# Side-chain replacements in a nanobody against cytochrome b-c1 complex subunit 7

The target is cytochrome b-c1 complex subunit 7 from Mesangiospermae: MSSLLKSFVDPKKNWLAALHMKTLSRRLRKYGLRYDDLYDPYYDLDVKETLNRLPTEIVDARNQRLKRAMDLSMKHEYLPENLQAMQTPFRGYLKDMLALVKKERAEREALGALPLYQRTIP

The starting binder is this nanobody (VHH), with both chains numbered sequentially: QLQLVESGGGLVQAGGSMRLSCAASRNLRPVAEGWHRQAPGKQRELVAKIFNGVTPYADSVKGRFTISRDNTKNTVYLQMNSLKVEDTAVYYCAAFDFLVFDSYWGQGTQVTVSS

Co-folded model of the target and the binder:
């Protein structure tokens, strides 16, 4: 009943999203990464500003997770399974600050930078 | 539809230097990029990777090779110094996309180190 109901309402969105998140969680645990670690400040200036505003402890922990993941990838290894189970891949740290950074940028563009606002809207 | 294009390979004398380039056809996010090589009769091996400033190297190339990225050109470089005959191989650029967990490979560029 539950899976059939999901098929009638929005089967592609619900089913694929659930499978994707489960697969993503498993893979992130293997490398000891969080989803928020995958946002790249080089390609997203709002992410760069967000990381600049976050507490140093959070940024340092992010950097340490990235370094560990690259070392595991280089060695063709994963975290030991007991450590994989201890990971929290969807425990985020960017969401609130990133939303604030985006809101502040949109307000500046609306108040006095119409041409820039138009250039930067996706 | 994503394409990686290597360039910069060729013939060089032992002790010399060479720089390889890997240009992506569009922005890659979030991506670890790297270089692999395959010598004649040998298995392909990872040489270097770069992701958010983390740059691990194979032991055989540490101190001689440097990987870097030009953030404005979607291009990754491999600077190879103090080249040895055993560095002779086809060098492949590769990228790993951490959102879809999928890999992309270039066609390869030949590096030949003569004695």
């Amino acid at each position: 009943m539950s899976s059939l109901l999901k098929s009638f309402v929005d089967p592609k969105k619900n089913w694929l999203a659930a499978l994707h998140m489960k697969t993503l969680s498993r893979r992130l645990r293997k490398y000891g990464l969080r989803y928020d670690d995958l946002y790249d400040p080089y390609y997203d200036l709002d992410v760069k500003e967000t990381l600049n505003r976050l507490p140093t402890e959070i940024v340092d922990a992010r950097n340490q997770r990235l370094k560990r993941a690259m070392d595991l990838s280089m060695k063709h290894e994963y975290l030991p399974e007991n450590l994989q189970a201890m990971q929290t891949p969807f425990r985020g740290y960017l969401k609130d600050m990133l939303a604030l950074v985006k809101k502040e940028r949109a307000e500046r563009e609306a108040l006095g930078a119409l041409p820039l606002y138009q250039r930067t809207i996706p | 539809q994503l394409q990686l294009v290597e360039s910069g390979g060729g013939l060089v004398q032992a002790g010399g230097s060479m720089r390889l380039s890997c240009a992506a056809s569009r922005n890659l996010r979030p991506v670890a990029e790297g270089w692999h090589r395959q010598a004649p009769g040998k298995q392909r091996e990872l040489v270097a990777k770069i992701f958010n400033g983390v740059t691990p190297y194979a032991d055989s190339v540490k101190g001689r090779f440097t990987i870097s990225r030009d953030n404005t050109k979607n291009t990754v470089y491999l600077q190879m110094n103090s080249l040895k005959v055993e560095d002779t191989a086809v060098y492949y650029c590769a990228a790993f996309d951490f959102l879809v967990f999928d890999s992309y490979w270039g066609q390869g560029t030949q590096v030949t180190v003569s004695s």

All structures and outcomes here are computed rather than measured, with each effect judged by comparing predicted interfaces.

Trial 1. The starting binder is the current lead, and Asn52→Asp changes a CDR2 residue that rests against target Leu66. With this replacement, the binder is predicted to bind less strongly. No reliable pose emerges, so the new contacts are unknown. Aspartate keeps the shape of asparagine but trades its hydrogen-bond donor for a negative charge, which may sit poorly near target Asp37 and Asp40.

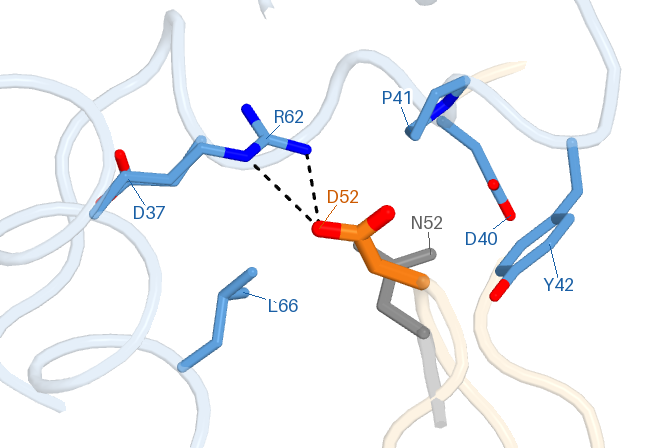
Asn52→Asp, with the old side chain in gray, the new one in orange, and target residues including Asp37, Asp40 and Leu66 in blue. The close-ups each come from a single predicted structure, whose polar contacts are dashed; the text follows the consensus of the predictions, so the two can differ.

Trial 2. Phe51→Leu + Phe101→Leu removes a CDR2 ring touching target Leu66 and Met70 and a CDR3 ring touching target Arg27. In their presence, predicted binding appears essentially unaffected by the two leucines. Binder Leu51 keeps both partners and Leu101 meets target Tyr31, while binder Lys49 loses its hydrogen bond to target Ser73. Gains and losses may balance, but neither replacement can be judged separately here.

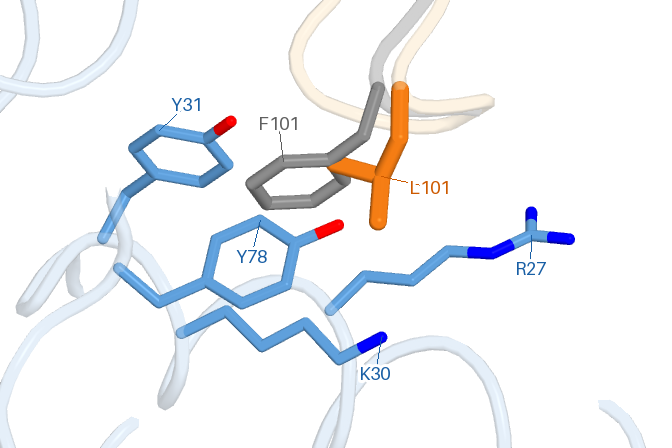
Phe101→Leu near target Arg27, Lys30 and Tyr31, with the old binder superimposed on the new pose.

Trial 3. Asn52→Thr puts a branched alcohol in place of the CDR2 amide beside target Leu66. Checked in silico, it looks like a downgrade, and the binder cannot be placed with confidence. Threonine is neutral, so charge alone cannot explain both results at this position. The reach and hydrogen bonding of the amide probably matter.

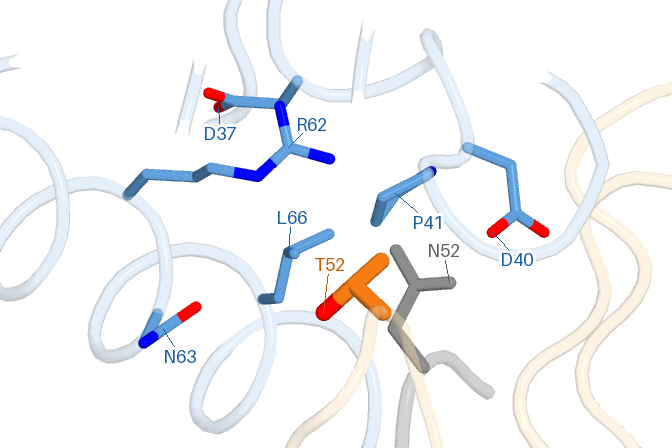
Asn52→Thr among target Asp37, Asp40, Arg62 and Leu66.

Trial 4. Leu99→Phe enlarges a CDR3 residue lying against target Tyr35 and Leu38. The replacement is expected to leave the binder about as potent as the current lead. The ring retains only target Tyr35, and binder Asn27 parts from target Tyr43, so the extra bulk seems to buy no useful packing.

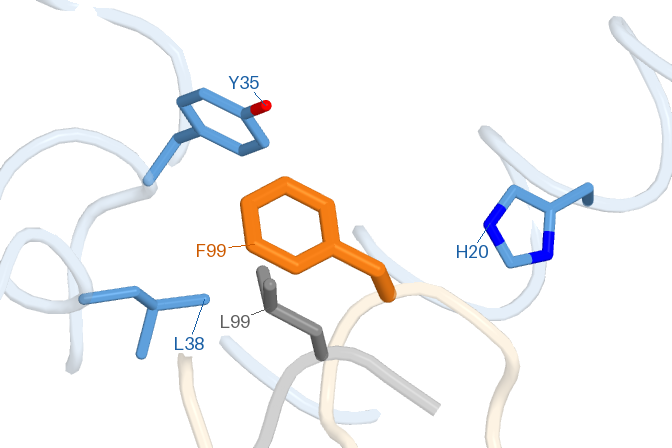
Leu99→Phe beside target His20, Tyr35 and Leu38.

Trial 5. Ala58→Tyr places a large ring at a CDR2 position that only grazes target Met74. In the modelled complex, the variant associates about as readily as the current lead. The tyrosine hydrogen-bonds to the backbone of target Lys67 and leans on target Asp71, while binder Asn52 leaves target Leu66. New contacts need not bring a net gain, perhaps because polar groups must shed water to make them.

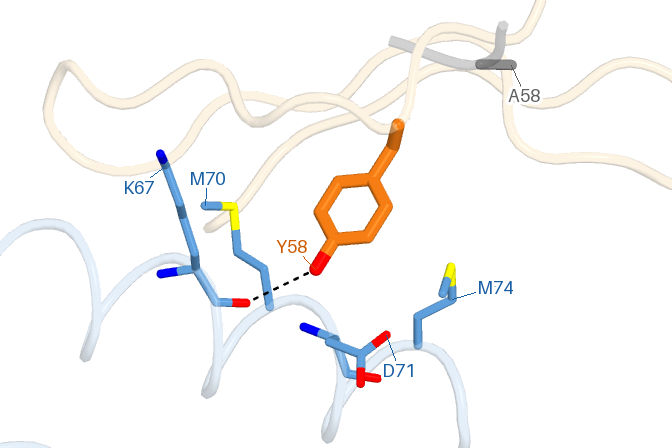
Ala58→Tyr near target Lys67, Asp71 and Met74, with the old binder superimposed on the new pose.

Trial 6. Phe98→Pro + Leu99→Phe alters neighbouring CDR3 residues, the first touching target Leu33 and Leu38, the second target Tyr35 and Leu38. When you put both into the binder, predicted affinity falls, and no dependable pose remains. Since Leu99→Phe alone changes little, proline is the likelier cause: it removes an aromatic surface and restricts the loop backbone.

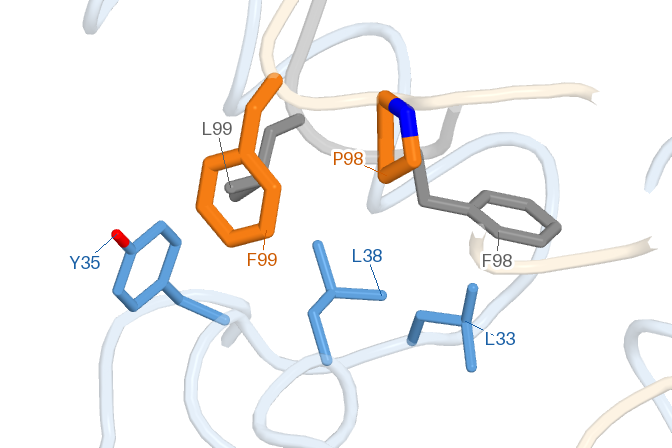
Phe98→Pro + Leu99→Phe near target Leu33, Tyr35 and Leu38, with the variant superimposed on the earlier pose.

Trial 7. Phe101→Tyr adds a hydroxyl to the CDR3 ring that rests on target Arg27. Edited this way, the binder is predicted to bind about as strongly as before. The tyrosine reaches target Lys30 and Tyr31 as well, but contacts with target Tyr43 and Met74 are lost elsewhere, which may offset the gain.

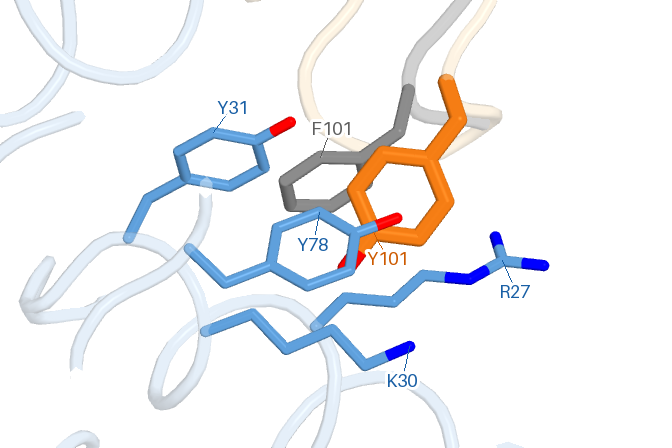
Phe101→Tyr near target Arg27, Lys30 and Tyr31, with the old binder superimposed on the new pose.

Trial 8. Arg29→Ile + Ala32→Phe changes CDR1 residues that touch target Tyr43 and Met70, respectively. With the pair present, modelled binding appears little changed. Both positions keep their partners, and binder Ile29 also meets target Asp40. This loop seems to accept more hydrophobic bulk without profiting from it, although opposing effects could be hidden.

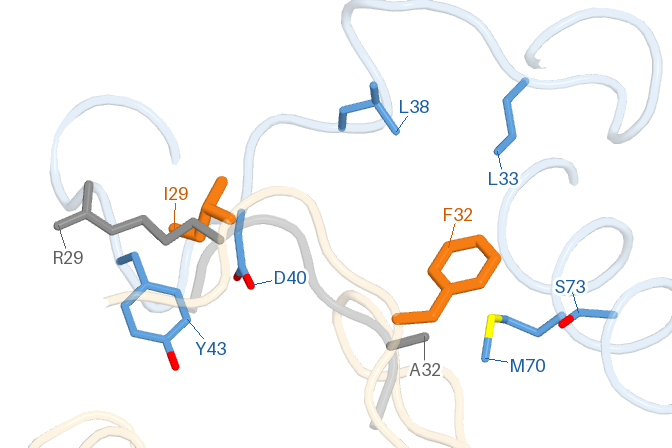
Arg29→Ile + Ala32→Phe with target Asp40, Tyr43 and Met70.

Trial 9. Phe98→Leu shrinks the CDR3 side chain set against target Leu33 and Leu38. In computation this looks like a downgrade, with no trustworthy pose to inspect. Leucine is hydrophobic and lacks the backbone constraint of proline, so the two results together suggest that this patch prefers a broad, flat ring.

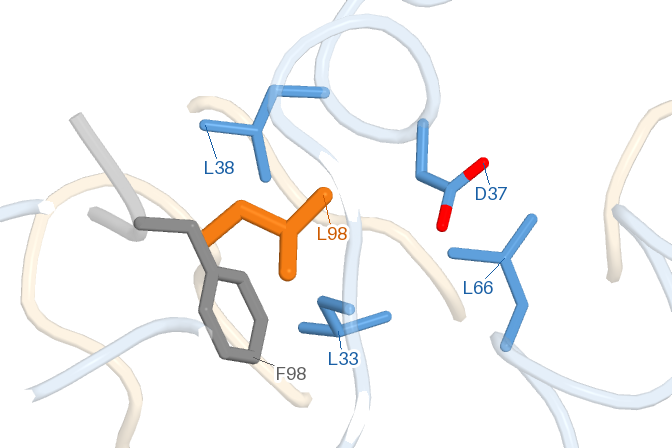
Phe98→Leu among target Leu33, Asp37, Leu38 and Leu66.

Trial 10. Asn27→Arg lengthens a CDR1 residue touching target Tyr43 and gives it a positive charge. By prediction, this may leave the binder about as potent as the current lead. The arginine rests on the same tyrosine and forms no salt bridge, so its charge apparently goes unused. The starting binder remains the current lead.

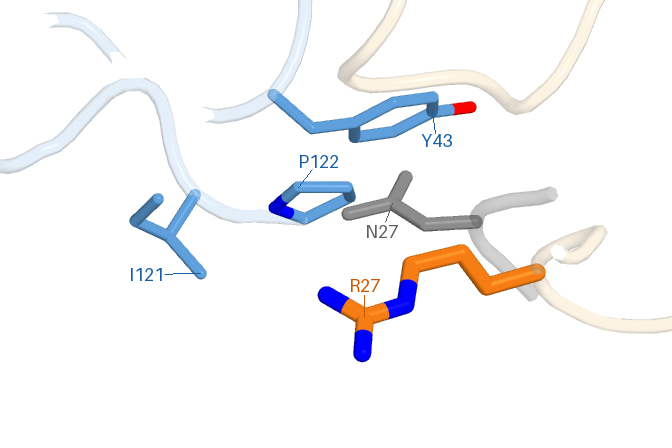
Asn27→Arg near target Tyr43, Ile121 and Pro122.

Trial 11. Val100→Thr exchanges a methyl for a hydroxyl at a CDR3 position that just brushes target Arg27. The variant is predicted to associate far more readily and becomes the current lead. The threonine itself still hardly meets the target. Elsewhere, binder Arg29 forms a salt bridge with target Asp40, and binder Lys49 and Phe96 reach target Met74 and Tyr31, respectively. Local contacts do not explain so large a gain, though the polar side chain may help the loop settle.

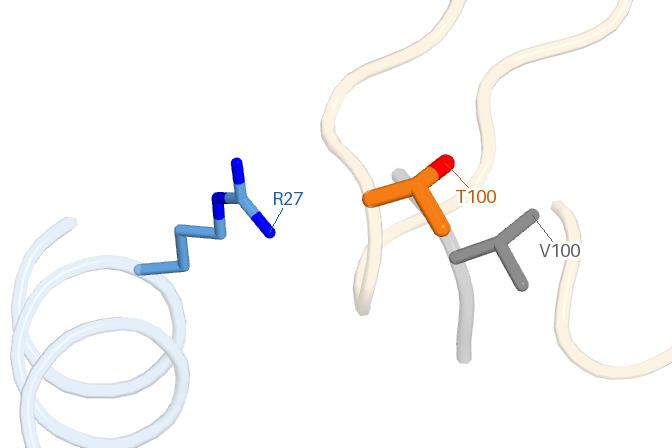
Val100→Thr beside target Arg27.

Trial 12. Phe101→Leu is made alone in the Thr100 binder, where the ring lies against target Arg27, Lys30 and Tyr31. When you introduce it, computed affinity falls sharply. The leucine misses target Lys30, and the binder also loses its salt bridge to target Asp40 and some packing on target Tyr35 and Leu38. The contrast with trial 2 suggests that the effect depends on the surrounding sequence.

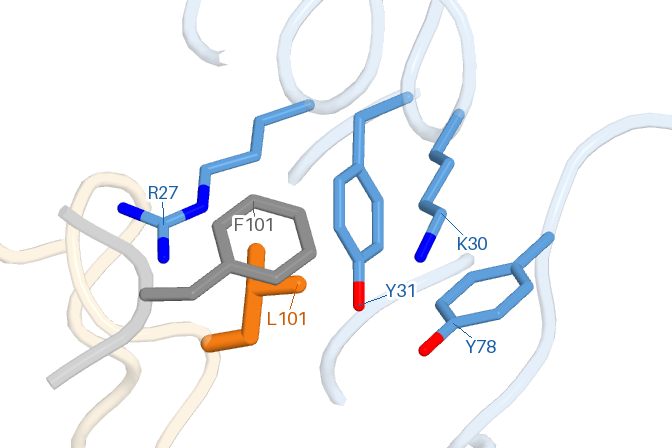
Phe101→Leu with target Arg27, Lys30, Tyr31 and Tyr78.

Trial 13. Gly53→Val adds a side chain where CDR2 skims target Tyr42. So edited, the binder is expected to bind about as strongly as the current lead, which stays unchanged. The valine meets target Pro41, binder Asn52 hydrogen-bonds to target Arg62, and the salt bridge to target Asp40 passes from binder Arg29 to binder Arg69. This looks like an exchange between comparable arrangements.

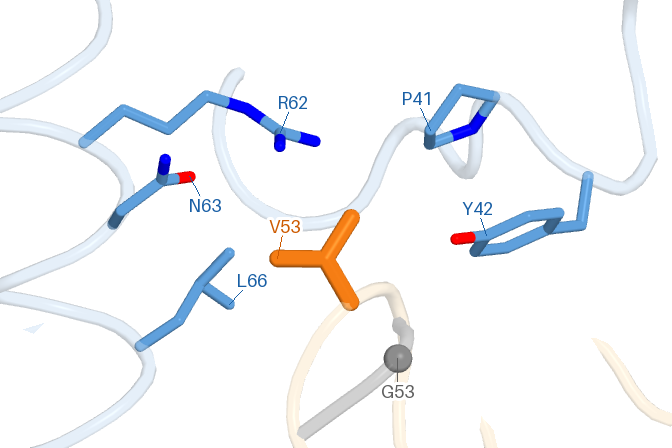
Gly53→Val near target Pro41, Tyr42 and Arg62.

Trial 14. Asn52→Thr + Ala58→Met changes two CDR2 positions. In the current lead, Asn52 hydrogen-bonds to the target backbone at Asp37 and Tyr39 and touches target Asp40 and Leu66, while binder Ala58 scarcely reaches target Met74. With both replacements present, predicted binding appears greatly diminished, and the pose is unresolved. Loss of the amide is the probable cause, given trial 3, although methionine may contribute.

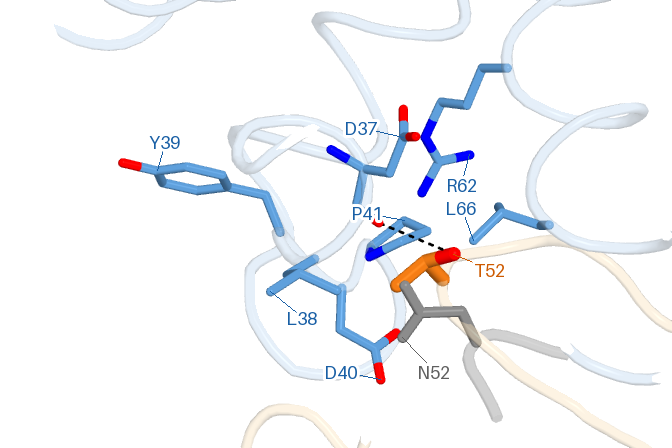
Asn52→Thr beside target Asp37, Leu38, Tyr39 and Asp40.

Trial 15. Ile50→Phe enlarges a CDR2 residue in marginal contact with target Met70. Checked in silico, it looks like a major downgrade. The ring finds target Tyr42, but binder Lys49 loses its hydrogen bond to target Ser73, binder Phe51 moves from target Leu38 to Leu33, and the salt bridge to target Asp40 opens. The bulkier residue may disturb how CDR2 is seated.

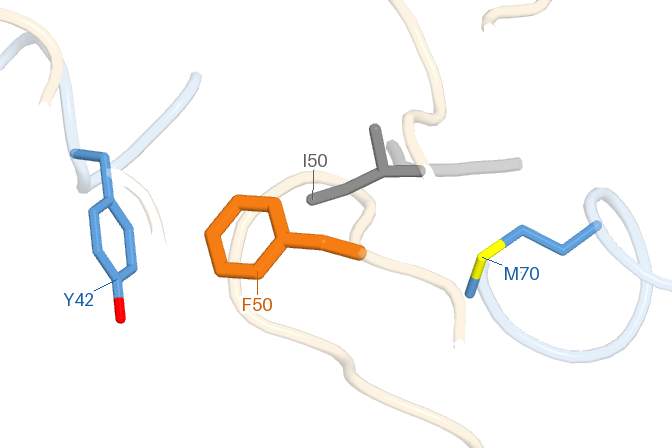
Ile50→Phe with target Tyr42 and Met70.

Trial 16. Pro56→Asp puts an acid at a CDR2 position resting on target Met70 and Met74. This is predicted to render the binder more potent, and it joins Thr100 in the current lead. The pose shifts, bringing the aspartate against target Lys67, binder Lys49 against target Asp71, and binder Val54 against target Asn63. Complementary charges may help, although these contacts are not modelled as salt bridges. The bonds from binder Arg29 to target Asp40 and binder Lys49 to target Ser73 disappear, so neither seems essential.

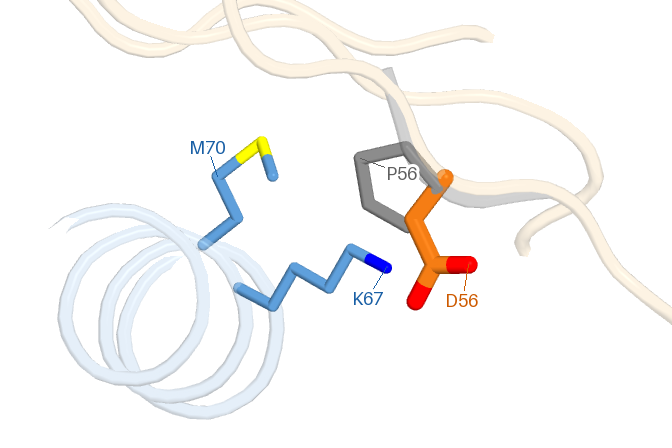
Pro56→Asp near target Lys67 and Met70, with the old binder superimposed on the new pose.

Trial 17. Ala32→Val + Phe96→Val enlarges a CDR1 residue that lightly touches target Met70, Ser73 and Met74, and removes a CDR3 ring lying on target Tyr31 and Ser73. As modelled, the variant associates far less readily than the current lead. Binder Val32 meets both methionines, but Val96 no longer reaches target Tyr31. Binder Asn52 also loses its bond to target Tyr39, and binder Asp56 leaves target Lys67. The missing ring is a plausible cause, though neither replacement is tested alone.

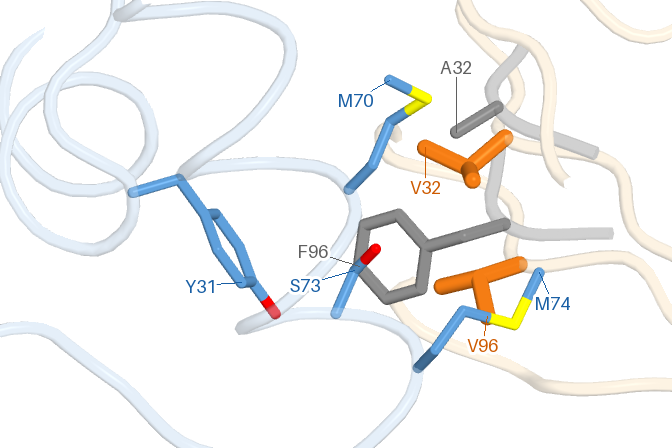
Ala32→Val + Phe96→Val with target Tyr31, Met70, Ser73 and Met74.

Trial 18. Glu33→Val + Phe101→Gly removes a CDR1 charge at the fringe of target Met74 and the CDR3 ring touching target Arg27 and Tyr31. When you put both into the binder, predicted affinity rises, and both are kept. Neither new residue makes much contact. Instead, binder Leu28 and Leu99 gain backbone hydrogen bonds to target Tyr43 and Arg27, respectively, and the latter leucine also reaches target Leu24. Glycine may allow a loop shape that leucine at that position does not, or valine may steady CDR1; their shares cannot be separated.

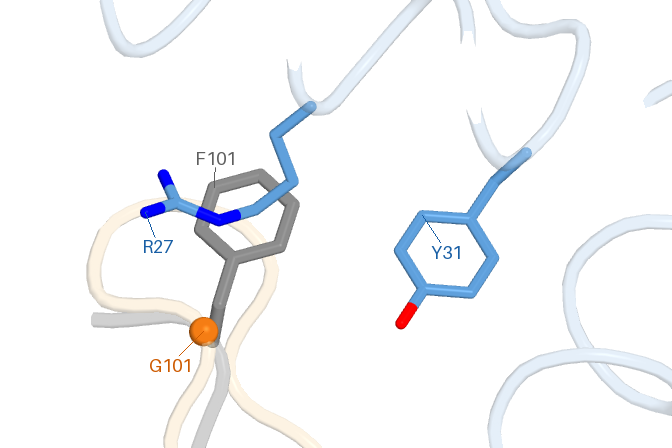
Phe101→Gly beside target Arg27 and Tyr31.

The best design overall carries Glu33→Val + Pro56→Asp + Val100→Thr + Phe101→Gly. Its interface is modelled with confidence, and it is predicted to bind far better than the starting binder.

Its sequence is: QLQLVESGGGLVQAGGSMRLSCAASRNLRPVAVGWHRQAPGKQRELVAKIFNGVTDYADSVKGRFTISRDNTKNTVYLQMNSLKVEDTAVYYCAAFDFLTGDSYWGQGTQVTVSS

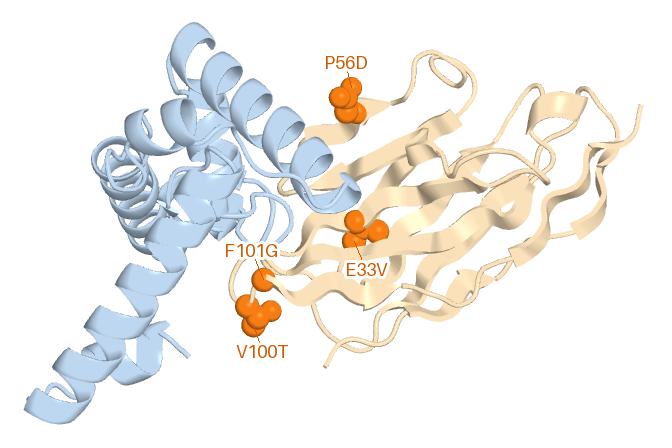
The whole final complex, with the target in pale blue, the binder in pale orange, and side chains that differ from the start as orange spheres.

Against this target, the predictions favor a binder that combines hydrophobic packing with backbone hydrogen bonds. In CDR2, they favor asparagine at position 52, whose amide bonds to the target backbone at Asp37, Leu38 and Tyr39. On either side, nonpolar binder residues Phe51 and Val54 cover Leu66 and Met70 on a target helix. Aspartate is preferred to proline at binder position 56, beside target Lys67. The framework contributes too, with binder Arg69 pairing with target Asp40, and binder His36 and Leu46 covering target Met74.

In CDR3, the predictions favor a ring at position 98, against target Tyr31, Leu33, Ala69 and Ser73, and probably another at position 96. They strongly favor threonine over valine at 100, and favor glycine at 101 when accompanied by valine at 33. In that setting, binder residues 98 to 100 make backbone hydrogen bonds to target Arg27.

The predictions argue against aspartate or threonine at binder position 52, phenylalanine at 50, leucine and probably proline at 98, leucine at 101 alongside Thr100, and valines at both 32 and 96. Larger side chains at 27, 53, 58 and 99 bring no clear predicted benefit, even where they add contacts.